# Fitting a small helical binder to a DUF6892 domain

A tryptophan sits in a loop of this bacterial DUF6892 domain-containing protein, just after a proline and a leucine. It is the only tryptophan in a site that also offers tyrosines, several acidic side chains and an arginine.

The target sequence: MSDFLQFDNFNFKLAIIQELMYEQNVLEPRFNVYSFCESEKLSVDPEDFDETPIPEVEAYFERLEIPKEYAQNVESLFFDGGNDIYAQLIPLWDGEDNQFDLENVTEKELSQFSNLKTIDGTIFPFSKEVRDLFESKGIEIEE

The starting design, a 64-residue minibinder: QSLREWIVAMEILNVTSRVIRQGGGAENVTVDDVMAELAKMPPPGMTPEEVRAEVERDLAEARQ

Modelled complex:
């Protein structure tokens, strides 16, 4: 049994990190791409990224371990083009593509969040399959 | 440098918008509420006075 939350879909993990790190400020340290590049002495210039994630930042969030006890904090998720985490990955992202869309969620990863009651998907339309899964868990989708 | 300034201004706007959402509307949120959130990760290259001026502008616009 892992001590950490497990994810099948990166864009779902990003929404969880947004909630815990930026909305609630309980998952520390708070990630900032400029500070990260400085502290890691990366030759990456965040100002060169407008369409694809900075690879080192993408890897950071992919590898980020989130203790299981944080699952109980997640009561809502926000899929908003203005979310902090998207700008950490793609600092010049203009919001005009679907790369952060939640195209799939597994029951396994979703079932970790027994307190999740609402999802706000104002910018990113969910597929019927994803909507049905949320509804089956009693999760209200607010648009 | 100007691109950094644009990115920092967008960060301030995004944080202001998030604080407004959490407070239930722009009328329920103060400049100090937003400044407290920004202090957790201060925008690089800006003084607190410059950040406050941006927040005041963004909040005033949101209240329109």
């Amino acid at each position: 049994m892992s001590d950490f939350l497990q994810f099948d879909n990166f864009n779902f993990k990003l929404a969880i990190i947004q909630e815990l790190m930026y909305e609630q400020n309980v998952l520390e340290p708070r990630f900032n791409v400029y500070s990260f590049c400085e502290s890691e002495k990366l030759s990456v210039d965040p100002e060169d990224f407008d369409e694809t994630p900075i690879p080192e930042v993408e890897a950071y969030f992919e590898r980020l371990e989130i203790p299981k006890e944080y699952a109980q904090n997640v009561e809502s998720l926000f899929f908003d083009g203005g979310n902090d985490i998207y700008a950490q990955l793609i600092p010049l992202w203009d919001g005009e593509d679907n790369q952060f869309d939640l195209e799939n969620v597994t029951e396994k990863e979703l079932s970790q969040f027994s307190n999740l009651k609402t999802i706000d998907g104002t910018i990113f339309p969910f597929s019927k399959e994803v909507r049905d899964l949320f509804e089956s868990k009693g999760i209200e989708i607010e648009e | 440098q100007s691109l950094r300034e644009w990115i920092v201004a967008m960060e301030i706007l995004n944080v202001t918008s998030r604080v407004i959402r959490q407070g239930g509307g722009a009328e329920n949120v103060t400049v100090d509420d937003v400044m407290a959130e920004l202090a957790k990760m201060p925008p690089p290259g800006m003084t607190p006075e410059e950040v406050r001026a941006e927040v005041e502008r963004d909040l005033a616009e949101a209240r329109q």

All structures and outcomes here come from computation, with none measured by experiment. Each trial modifies the best design so far, called the reference, and is compared with it.

## Trial 1: Q22H

Gln22, in the binder's first helix, hydrogen-bonds to the side chain and backbone of the target's Glu23. The prediction for Q22H is affinity-neutral. The variant has no reliable pose, so whether histidine takes over those bonds is unclear. Gln22 stays.

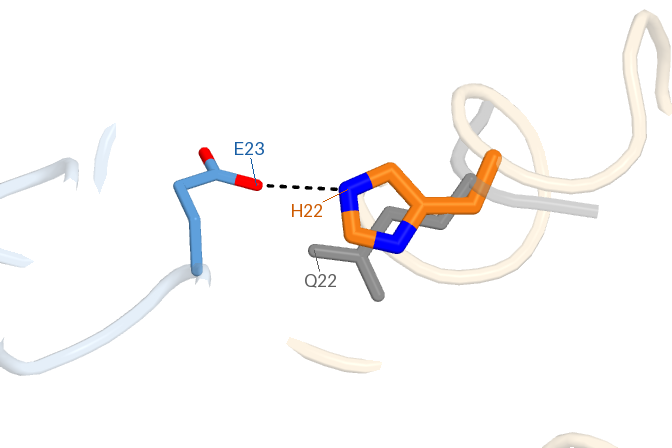
Q22H beside target Glu23, with the old side chain gray, the new one orange and target residues blue. Dashes in these pictures mark polar contacts in a single prediction; the discussion ignores those that don't recur across predictions.

## Trial 2: L3M, I7F, R18K

In the first helix, Leu3 and Ile7 rest against target Glu47 and Leu92, with Ile7 also touching Tyr34. Binder Arg18 lies against target Tyr22 and Glu23, hydrogen-bonds to the Tyr22 backbone and forms a salt bridge with Asp84, close to the like-charged Arg30.

With these replacements, predicted affinity is neither gained nor lost, and the reference stands. The pose shifts, and Phe7 meets target Val33, Tyr34 and Ala87. Met3 and Lys18 keep their predecessors' contacts, and Lys18 adds a salt bridge to Glu23. Binder Glu37 loses its salt bridge to target Arg30 while binder Lys40 gains one to Glu28, so gains and losses may cancel.

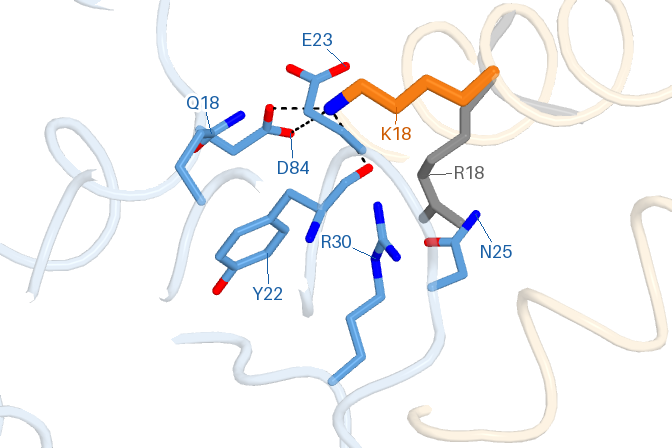
R18K near target Tyr22, Glu23, Arg30 and Asp84, with the old binder laid onto the new pose.

## Trial 3: M41E

Met41, in the second helix, leans on target Arg30 and Asn32. The M41E variant is expected to bind about as well, and is not kept. Glu41 hydrogen-bonds to Asn32 but leaves Arg30, apparently an even trade.

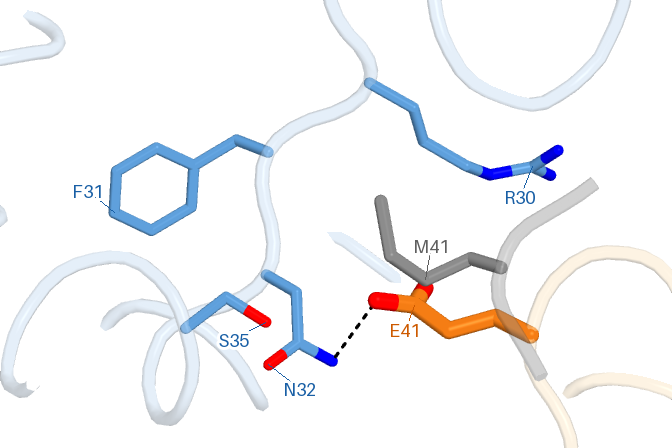
M41E with target Arg30, Phe31, Asn32 and Ser35.

## Trial 4: K40L

Lys40, also in the second helix, puts a positive charge near target Arg30. For K40L, modelled binding holds steady, so Lys40 remains. Leucine only grazes target Asn25 and Arg30, while binder Pro44 reaches Tyr34. Removing the repulsion seems to buy little by itself.

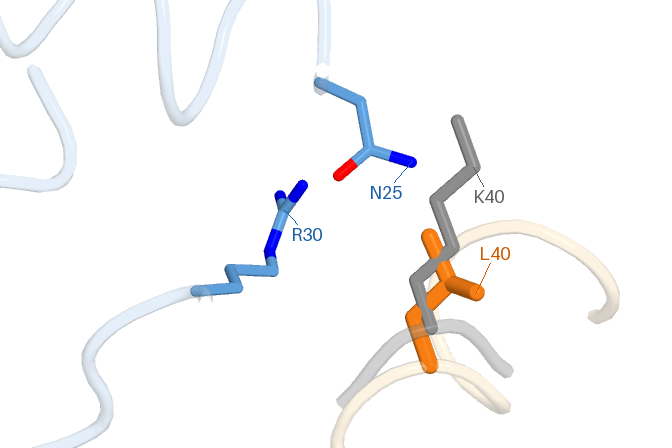
K40L near target Asn25 and Arg30.

## Trial 5: R21I

Arg21, in the first helix, forms a salt bridge with target Glu23 and lies against Phe78. The computed verdict on R21I is detrimental, and it is dropped. No dependable pose emerges, but isoleucine cannot pair with an acid, which may explain the loss.

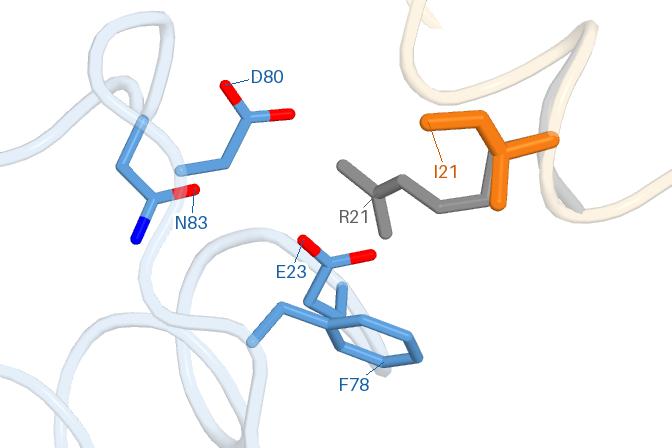
R21I on the earlier pose, near target Glu23 and Phe78.

## Trial 6: R18V, K40E, M41S

Binder Arg18 engages target Tyr22, Glu23 and Asp84, while Lys40 sits near the target's Arg30 and Met41 touches Arg30 and Asn32. This variant's predicted affinity decreases, its pose is uncertain, and it is discarded. Valine cannot make Arg18's salt bridge, though any of the three replacements could contribute.

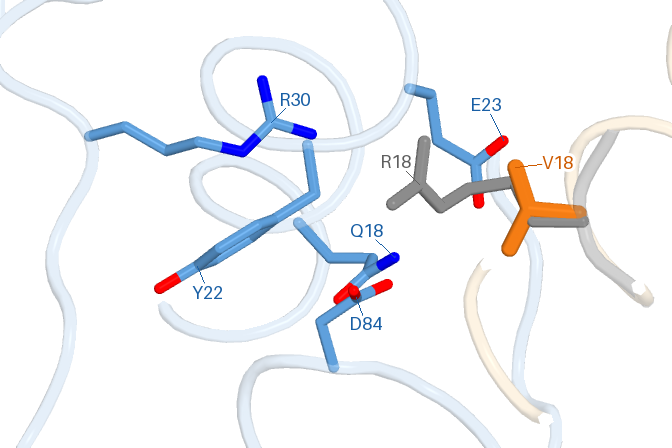
R18V on the earlier pose, among target Tyr22, Glu23, Arg30 and Asp84.

## Trial 7: R18G

This time only binder Arg18 changes, the partner of target Tyr22, Glu23 and Asp84. R18G is predicted to reduce affinity, so Arg18 stays. The model cannot place the variant with confidence. Glycine removes both charge and packing surface and tends to loosen helices. Since lysine was tolerated in trial 2, a long, positive side chain probably suits this spot.

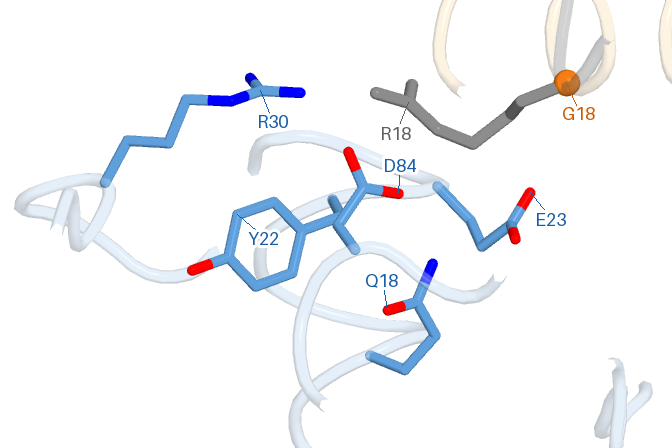
R18G on the earlier pose, among target Tyr22, Glu23, Arg30 and Asp84.

## Trial 8: R21L

Binder Arg21 spans target Glu23 and Phe78. As a result of R21L, predicted affinity is lost, and the reference is unchanged. There is again no trustworthy pose. Leucine suits a helix better than isoleucine does, so the missing charge and reach are the likelier shared cause.

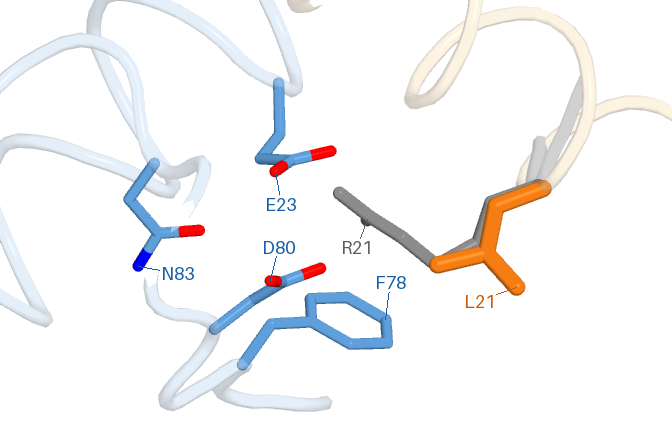
R21L on the earlier pose, near target Glu23 and Phe78.

## Trial 9: L3P

Leu3, at the start of the first helix, touches target Glu47 and Leu92. L3P is expected to leave the binder better able to bind, and becomes the reference.

Pro3 only brushes those residues, but other contacts appear: binder Arg4 against target Glu47, Ile7 against Pro91, and Pro44 against Tyr34. Proline is often comfortable in a helix's first turn, and its compact ring may let the neighbors settle closer.

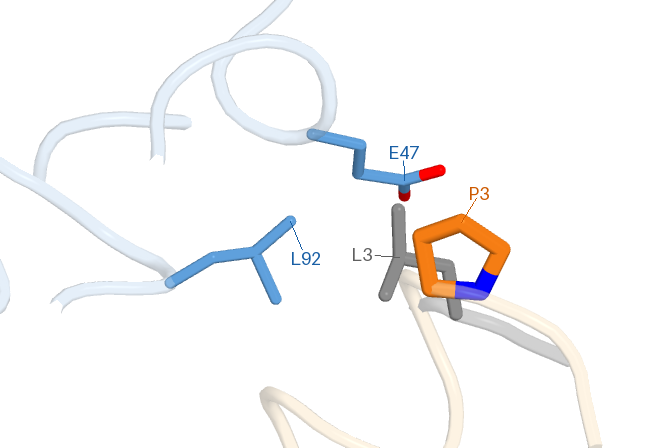
L3P beside target Glu47 and Leu92.

## Trial 10: I7F, R21H, Q22M

Binder Ile7 now nestles against target Glu47, Pro91 and Leu92, while Arg21 and Gln22 hold the target's Glu23. For this combination, modelled binding is far lower, with no credible pose, and it is set aside. Phe7 was tolerated in trial 2, albeit in a shifted pose. Weakening both partners of Glu23 is a plausible cause, but the effects cannot be separated.

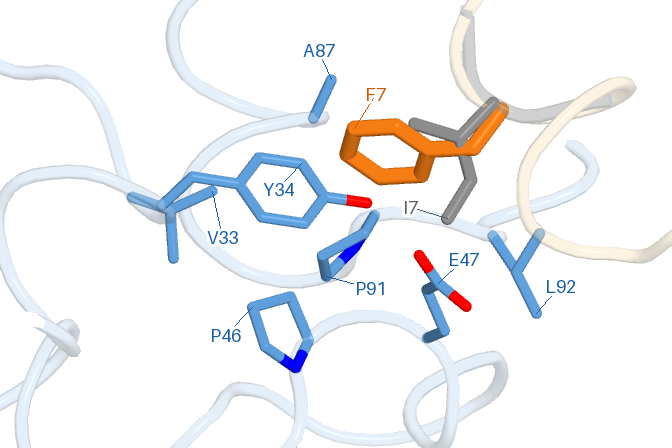
I7F on the earlier pose, near target Tyr34, Glu47, Pro91 and Leu92.

## Trial 11: R4H, I7S, R21Q

Binder Arg4 and Arg21 form salt bridges with target Glu47 and Glu23 respectively, and Ile7 contacts Glu47, Pro91 and Leu92. The computed verdict is strongly detrimental, and none of the replacements is kept. The pose is unresolved. Giving up both arginines and a hydrophobic side chain likely weakens both ends of the helix's grip.

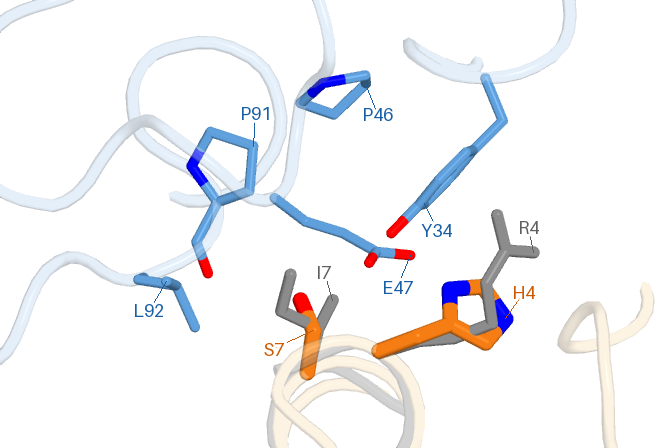
I7S and R4H on the earlier pose, near target Tyr34, Glu47, Pro91 and Leu92.

## Trial 12: W6E

Trp6, in the first helix, covers target Leu92. The W6E variant's predicted affinity falls sharply, so Trp6 stays. No reliable pose is found, but a charged glutamate is presumably a poor substitute for a broad ring against leucine.

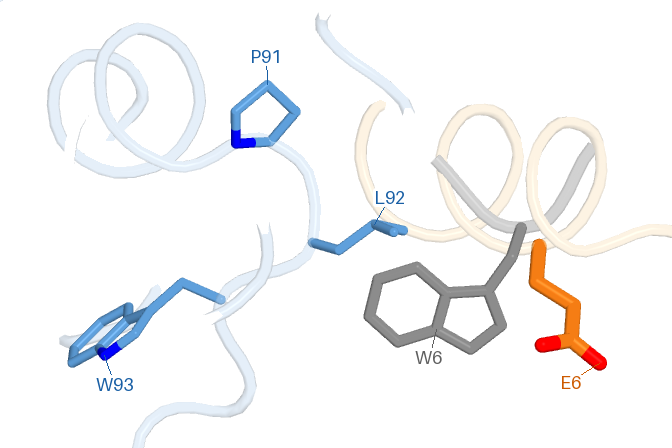
W6E on the earlier pose, beside target Pro91, Leu92 and Trp93.

## Trial 13: W6M, R21W, K40N

Binder Trp6 touches target Leu92, Arg21 meets Glu23 and Phe78, and Lys40 now rests against Arg30. The set is predicted to be strongly affinity-reducing and is not adopted. With no firm pose, blame is hard to assign, though the result fits the earlier losses at positions 6 and 21.

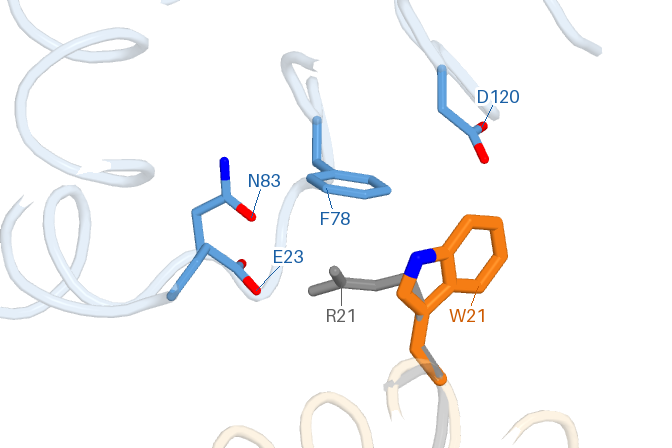
R21W on the earlier pose, near target Glu23 and Phe78.

## Trial 14: Q22A

Binder Gln22 still hydrogen-bonds to target Glu23. With Q22A, much predicted affinity is lost, and Gln22 is retained. The pose is uncertain, but alanine's side chain cannot hydrogen-bond. Histidine's can, which may be why it was tolerated in the starting design.

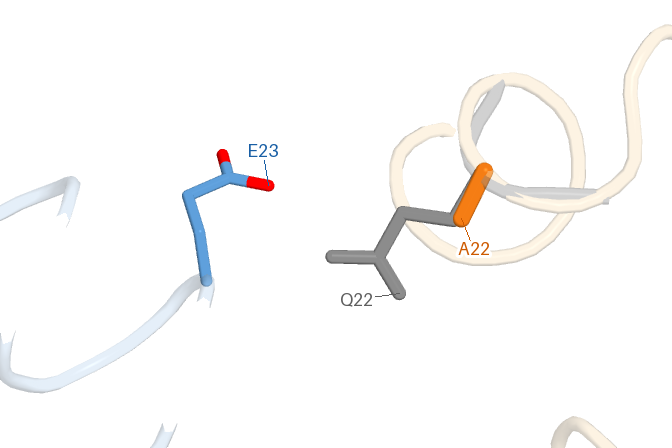
Q22A on the earlier pose, beside target Glu23.

## Trial 15: M10K

Met10, a helical turn beyond Trp6, makes no consistent contact with the target. M10K is expected to leave the binder far better able to bind, and becomes the reference.

Lys10 hydrogen-bonds to the backbone of target Pro91 and Trp93, and binder Arg4 gains packing and a hydrogen bond with Tyr34. Loops often expose carbonyl oxygens, and lysine's amino group can bridge them as methionine cannot. That probably anchors this part of the helix.

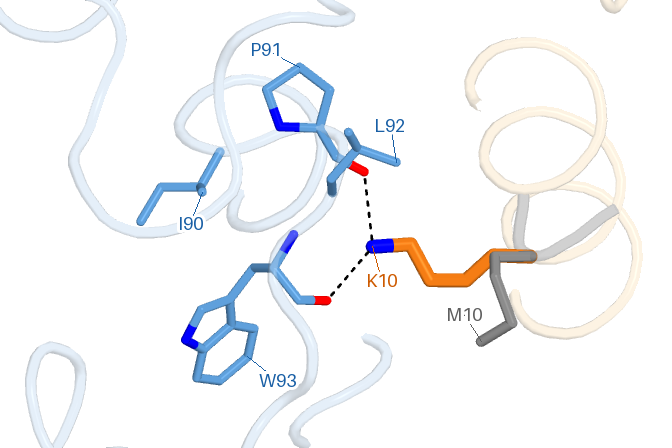
M10K beside target Ile90, Pro91, Leu92 and Trp93.

## Trial 16: E11M, K40L, P42L

Binder Glu11, in the first helix, and Pro42, in the loop after the second, have no lasting target contacts. Lys40 touches target Asn25 and the like-charged Arg30. For these replacements, modelled binding is higher, and all three are carried forward.

Met11 makes no consistent contact either. Leu40 lies against Arg30, and the backbones of binder residues 40, 41 and 42 hydrogen-bond to target Asn32. Binder Pro43 and Pro44 meet target Tyr34 and Ser35 respectively, while Arg4 loses its hydrogen bond to Tyr34. The loop seems to seat better, though this trial cannot credit any single replacement.

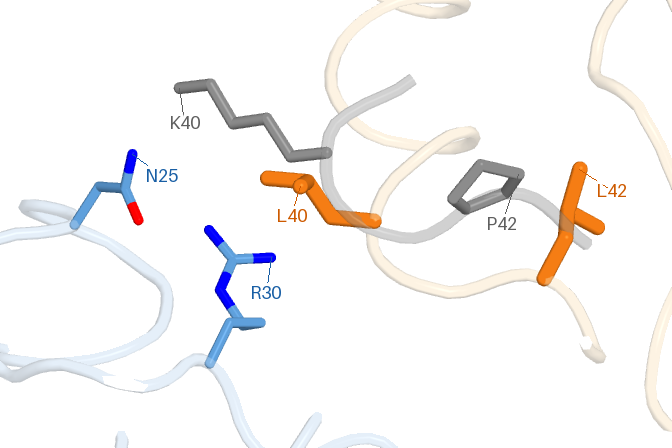
K40L and P42L, with target Asn25 and Arg30.

## Trial 17: L42P

Binder Leu42 hydrogen-bonds through its backbone to target Asn32, and this replacement restores the original proline. The computed verdict is strongly detrimental, so Leu42 stays.

The variant has no convincing pose. Proline lacks an amide hydrogen and restricts the backbone, either of which could disrupt the bonds to Asn32. Earlier references did accommodate Pro42, so the size of this penalty may depend on having Met11 and Leu40.

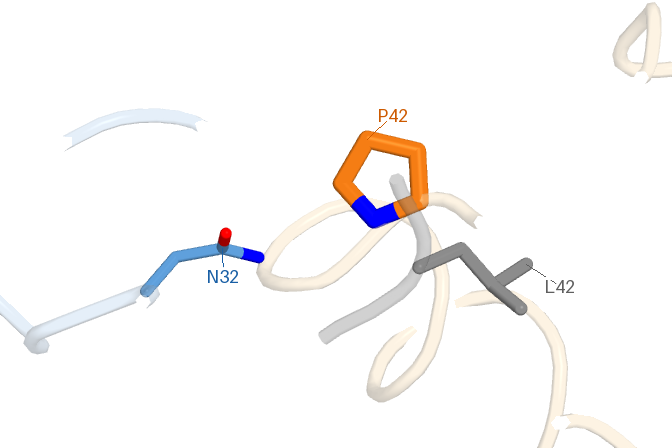
L42P on the earlier pose, beside target Asn32.

## What this target wants

The best design comes from trial 16 and carries L3P, M10K, E11M, K40L and P42L. It is predicted to bind far better than the start, with a confidently modelled interface.

Its sequence: QSPREWIVAKMILNVTSRVIRQGGGAENVTVDDVMAELALMLPPGMTPEEVRAEVERDLAEARQ

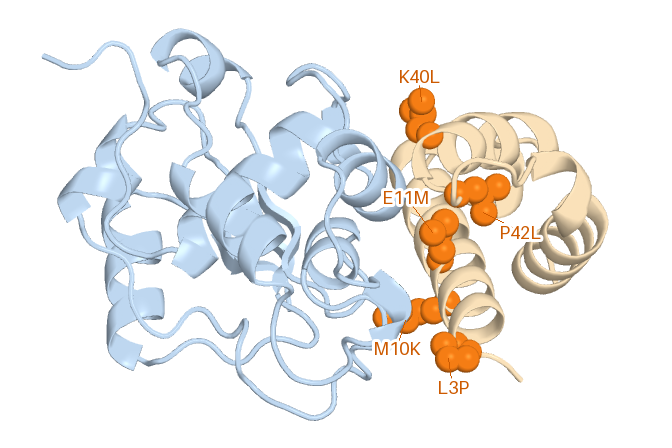
The final complex, with the target pale blue, the binder pale orange and side chains that differ from the start as orange spheres.

The predictions favor a first helix held at both ends. At one end, a compact Pro3 and hydrophobic Trp6 and Ile7 meet target Leu92, Arg4 pairs with Glu47, and Lys10 donates hydrogen bonds to the backbone of Pro91 and Trp93. At the other, they favor long, positive side chains at binder positions 18 and 21, facing target Asp84 and Glu23, and a hydrogen-bonding residue at 22.

Binder positions 40 and 41 look more tolerant, while the final design does best with leucine at 42 and its backbone free to meet target Asn32. The predictions argue against restoring proline there, putting an acid at 6, shrinking 18 to glycine or 22 to alanine, and trading Arg21 for a hydrophobic residue.